# A nanobody against an actinomycete monooxygenase

The target, antibiotic biosynthesis monooxygenase from Actinomycetes: MVLEVALIDVVPGSEDAMAAAYGEARTVITAAEGCRSARMTRGVETPDRFVLLVEWDSVEAHEAFRASEAFGRWRALIGPHFAGPPRVEHFTDV

The starting nanobody: QVQLVESGGGLVQAGGSLRLSCAASGFTYPILFVAWYRQAPGKEREWVAAIVSRNDALRYADSVKGRFTISRDNAKNTVYLQMNSLKPEDTAVYYCNVRAWVSPLESGSYWGQGTQVTVSA

The site on the target spans D9–S14, the region around D48 and R49, and G79–E89. Numbering runs sequentially along each chain, with no antibody scheme. All structures and binding effects here are model predictions, and experiments might show otherwise. Each mutant is compared with the parent sequence, meaning the best design so far.

## The CDR3 and CDR1 loops

Q: Binder P104, in CDR3, grazes target R87. Does P104E weaken the interaction?

A: No, the predicted interaction is essentially unaffected, and the parent stays. Glutamate could pair with arginine, but E104 makes no lasting contact.

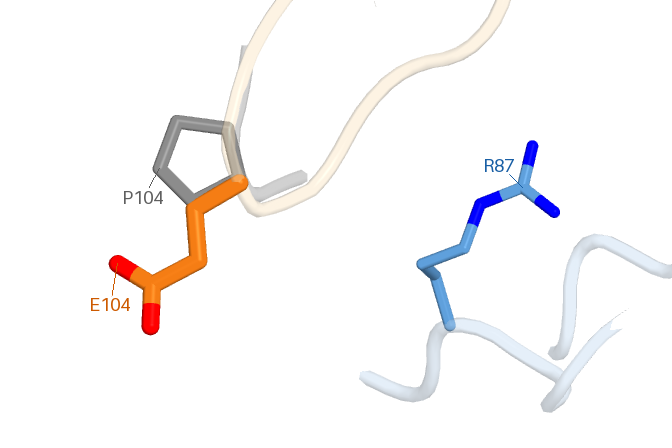
P104E near target R87, with the old side chain gray, the new one orange and target residues blue. Each close-up shows one of several predicted models, with close polar atoms joined by dashes; the text follows the consensus of the predictions, so the two can differ.

Q: Binder L32, in CDR1, rests against target D9 and A83. What happens to binding with L32Q?

A: Predicted binding deteriorates sharply, and the model cannot place the mutant reliably. A polar amide probably suits the methyl group of A83 less well than leucine does.

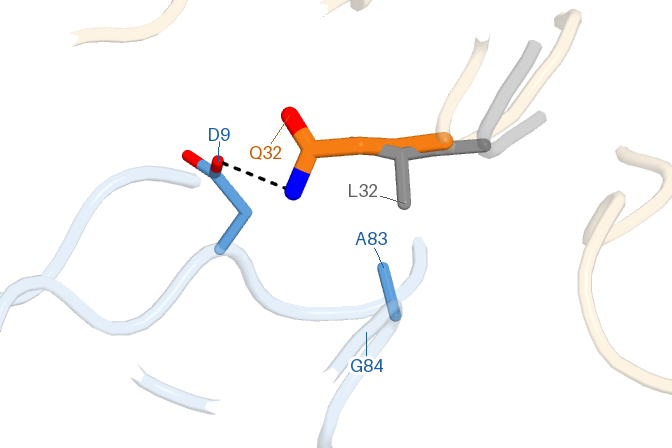
L32Q with target D9, A83 and G84.

Q: Binder F33, in CDR1, lies against target P12 and A83, while E106 in CDR3 has no stable contact. Does F33W/E106T lose or gain affinity?

A: It gains predicted affinity and becomes the parent sequence. W33 keeps both contacts and reaches target D48, while T106 remains unengaged. Binder R99 stops packing against target D9 but retains their salt bridge. The larger ring may cover more surface, though neither replacement is tested alone.

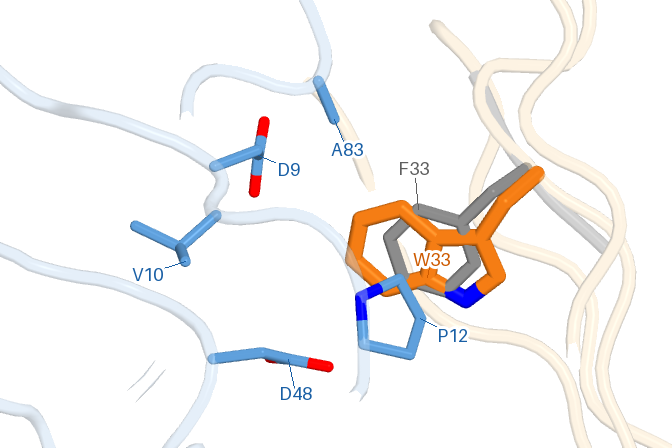
F33W with target P12, D48 and A83.

## CDR2 and its partners in CDR3

Q: Binder V52, in CDR2, touches target V11. Does V52L weaken the interaction?

A: No, the modelled interaction is about the same, so the parent stands. Leucine meets the same valine, and either aliphatic side chain seems adequate.

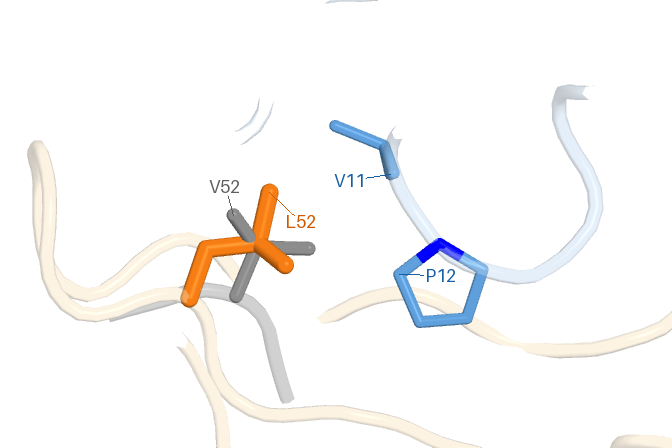
V52L with target V11 and P12.

Q: Binder L105, in CDR3, only brushes target R87. What happens when L105R accompanies V52L, beside target V11?

A: Predicted binding improves, and both replacements enter the parent sequence. L52 still touches V11, while R105 lies against target E89 and forms a salt bridge with it. Since V52L alone is neutral, this charge pair is the likely source of the gain.

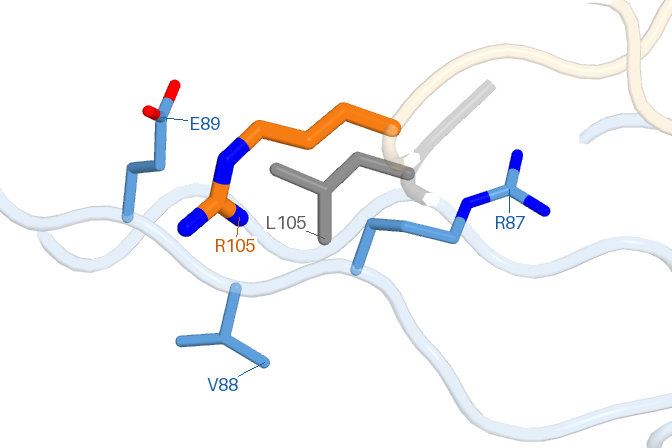
L105R with target R87, V88 and E89.

Q: Binder R54, in CDR2, hydrogen-bonds to the backbone of target P80 and F82. Does R54L lose or gain affinity?

A: It loses a great deal of predicted affinity. L54 has no persistent contact. Arginine can donate hydrogen bonds to backbone carbonyls near the end of this helix, and leucine's inability to do so probably explains the loss.

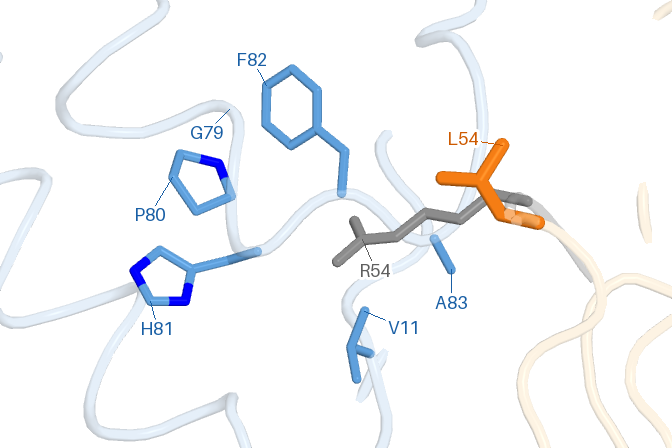
R54L with target P80, H81 and F82.

Q: Binder L52 touches target V11. R99, in CDR3, forms salt bridges with target D9 and D48, close to the like-charged R49. Does L52F/R99G weaken the interaction?

A: Yes, severely in the prediction, leaving no trustworthy binding arrangement. Glycine gives up the salt bridges and phenylalanine may crowd V11, but their effects cannot be separated.

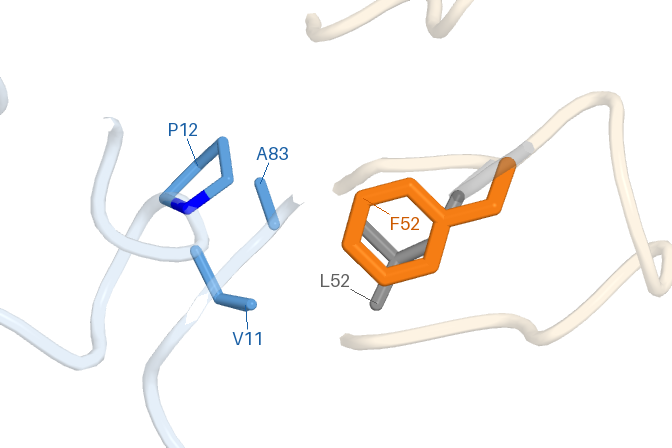
L52F overlaid on the parent's pose, with target V11, P12 and A83.

## Around target R49 and the central loops

Q: Binder G108, in CDR3, makes slight contact with target R49. What happens to binding with G108V?

A: Predicted binding improves, and this mutant becomes the parent sequence. V108 still only grazes R49, while binder L32 regains a contact with target A83 seen in the starting design. The local contacts do not explain the gain, though valine may stiffen the loop.

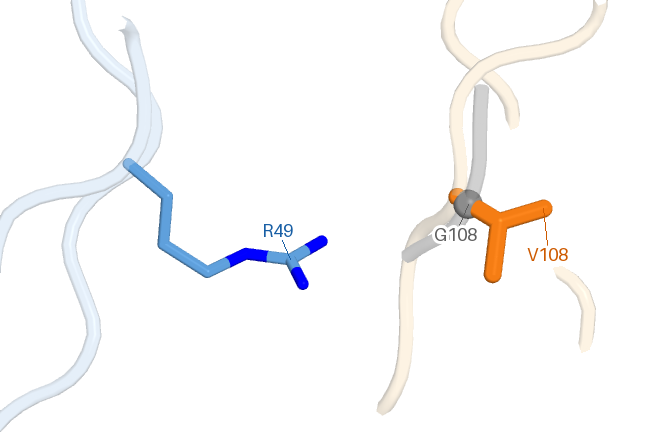
G108V beside target R49.

Q: Binder W33 lies against target P12, D48 and A83, and R54 bonds to the backbone of target P80 and F82. Does W33F/R54G lose or gain affinity?

A: Predicted affinity falls steeply, and the docking becomes uncertain. Losing the hydrogen bonds of R54 could suffice, as R54L suggests, but the smaller ring may contribute.

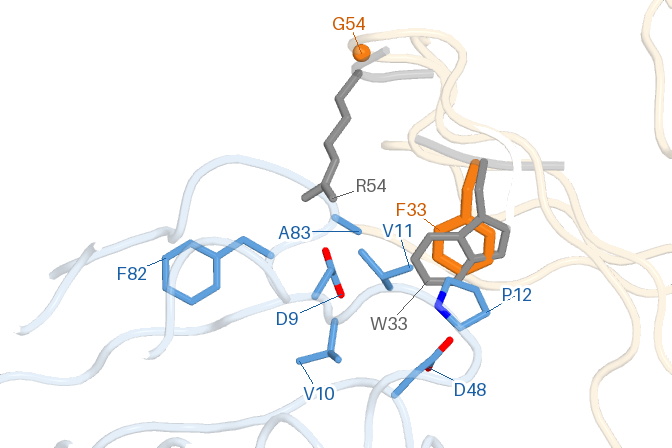
W33F/R54G with target P12, D48, F82 and A83.

Q: In the parent, binder R105 pairs with target E89 and bonds to the V88 backbone. Binder S107, in CDR3, hydrogen-bonds to target D9 and R49. Does R105H/S107N weaken the interaction?

A: Yes, the modelled interaction is much weaker. N107 preserves serine's hydrogen bonds, but H105 makes only a backbone hydrogen bond to target R87, and binder L32 loses target A83. Histidine is shorter and mostly uncharged, so the missing salt bridge is a plausible, though unisolated, cause.

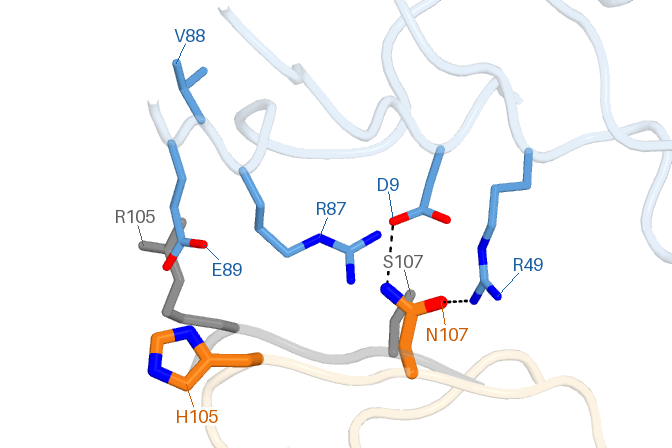
R105H/S107N with target D9, R49, R87 and E89.

Q: Binder R54 bonds to the target backbone at P80 and F82, and R59, also in CDR2, leans on target V11. What happens with R54I/R59F?

A: Predicted binding deteriorates greatly, with no convincing placement. Isoleucine, like leucine and glycine, lacks side-chain hydrogen-bond donors. That may be enough, so the effect of R59F remains unknown.

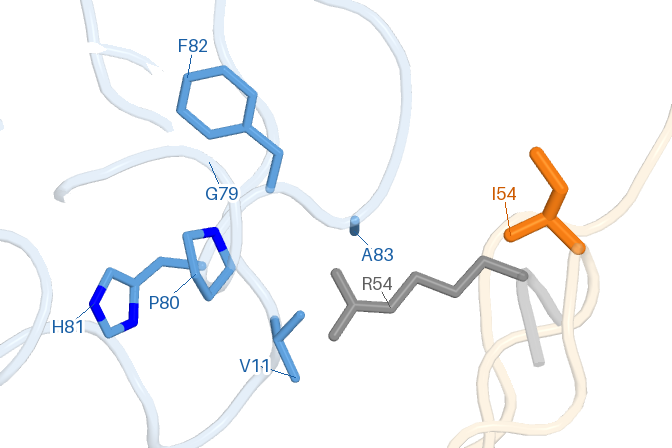
R54I with target P80, H81 and F82.

## CDR3 along the target's strands

Q: Binder W101, in CDR3, rests on target R87, and S107 bonds to target D9 and R49. Does W101D/S107E lose or gain affinity?

A: It loses heavily in predicted affinity and has no dependable pose. Acids might seem to suit the target's arginines, but D101 gives up a broad aromatic face and E107 may be repelled by D9.

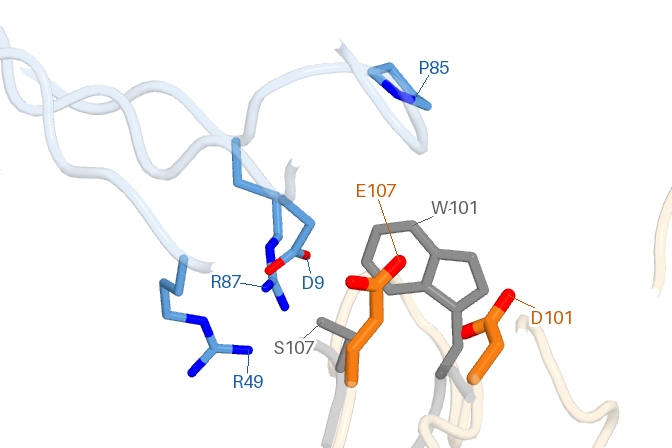
W101D/S107E with target D9, R49, P85 and R87.

Q: Binder L52 contacts target V11, and R105 engages target V88 and E89. Does L52G/R105K weaken the interaction?

A: Yes, the predicted weakening is large, and the model settles on no clear arrangement. Glycine removes the side chain facing V11, while lysine keeps the charge but has fewer hydrogen-bond donors. Either could be responsible.

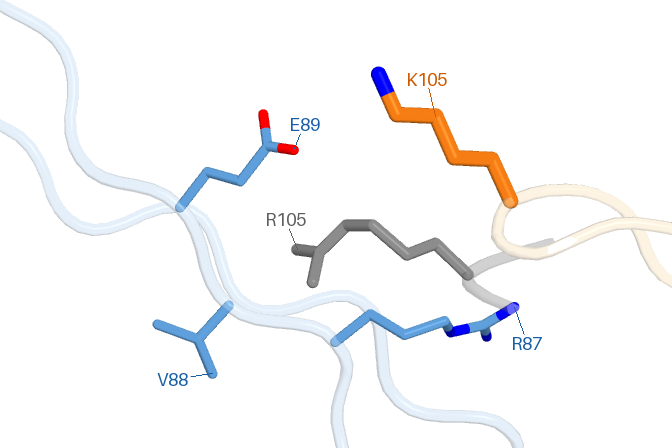
R105K with target R87, V88 and E89.

Q: Binder R105 pairs with target E89, and S107 bonds to target D9 and R49. What happens with R105F/S107I?

A: Computed binding is far poorer, and the mutant's position is unreliable. Both replacements put nonpolar side chains opposite charged residues, probably sacrificing the salt bridge and serine's side-chain hydrogen bonds.

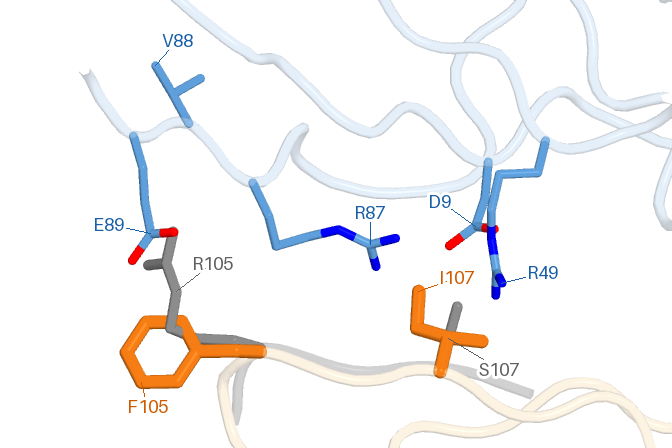
R105F/S107I overlaid on the parent's pose, with target D9, R49, R87 and E89.

Q: Binder L32 sits against target D9 and A83, and S107 bonds to target D9 and R49. Does L32Y/S107R lose or gain affinity?

A: Predicted affinity drops sharply, with no credible docking. Both side chains grow beside D9 and may crowd it, and R107 could also repel target R49.

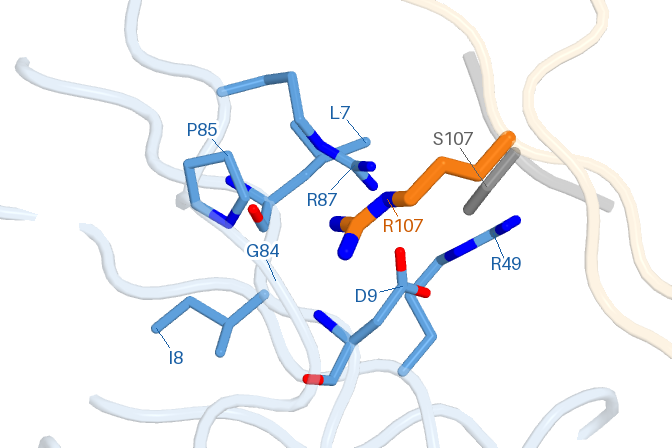
S107R overlaid on the parent's pose, with target D9, R49 and R87.

Q: Binder W33 covers target P12, D48 and A83, while R105 engages target V88 and E89. Does W33F/R105F weaken the interaction?

A: Yes, greatly, according to the model. F33 keeps P12 and A83 but loses D48. F105 turns to target R87, packing against it and making a backbone hydrogen bond, and leaves E89 behind. Both lost contacts may matter.

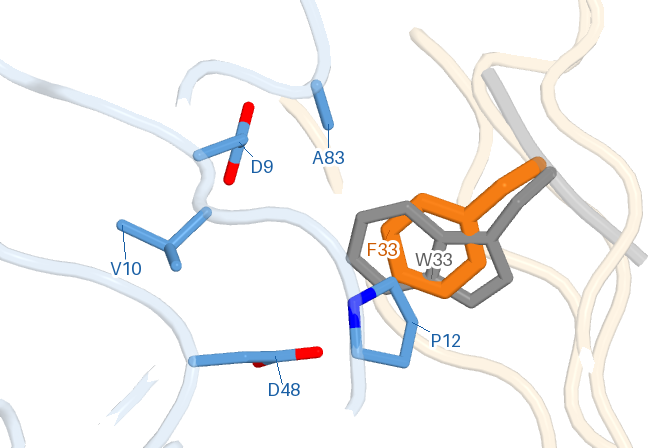
W33F with target P12, D48 and A83.

## What this target wants

The best design carries F33W/V52L/L105R/E106T/G108V: QVQLVESGGGLVQAGGSLRLSCAASGFTYPILWVAWYRQAPGKEREWVAAILSRNDALRYADSVKGRFTISRDNAKNTVYLQMNSLKPEDTAVYYCNVRAWVSPRTSVSYWGQGTQVTVSA

It is predicted to bind far better than the starting nanobody, with a moderately confident interface.

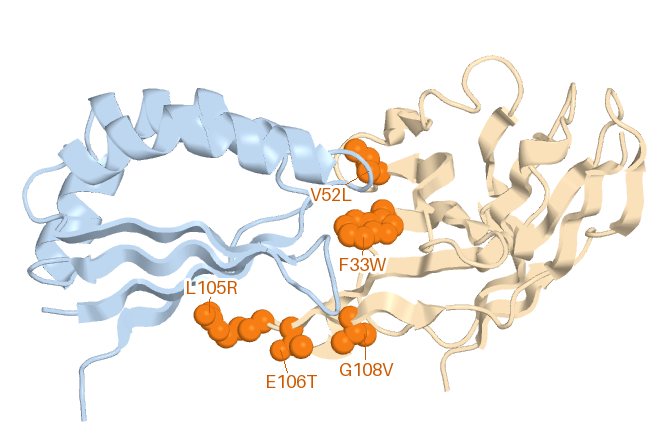
The final complex, with the target pale blue, the binder pale orange and side chains that differ from the start as orange spheres.

The predictions favor nonpolar cover over target V11, P12 and A83. The binder supplies leucine at 32, tryptophan at 33 and valine or leucine at 52, supported by W47, A50 and R59.

Around that patch they favor binder arginines: R54 for the backbone of target P80 and F82, R99 for D9 and D48, and R105 for E89. They also favor binder W101 against target R87, a small polar residue at 107 between target D9 and R49, and valine over glycine at 108.

The clearest things to avoid are glutamine at binder position 32 and a side chain without hydrogen-bond donors at 54. Removing R99, W101 or R105, putting glycine or phenylalanine at 52, or placing a charged or hydrophobic residue at 107 also looks unfavorable, though that evidence comes from paired replacements.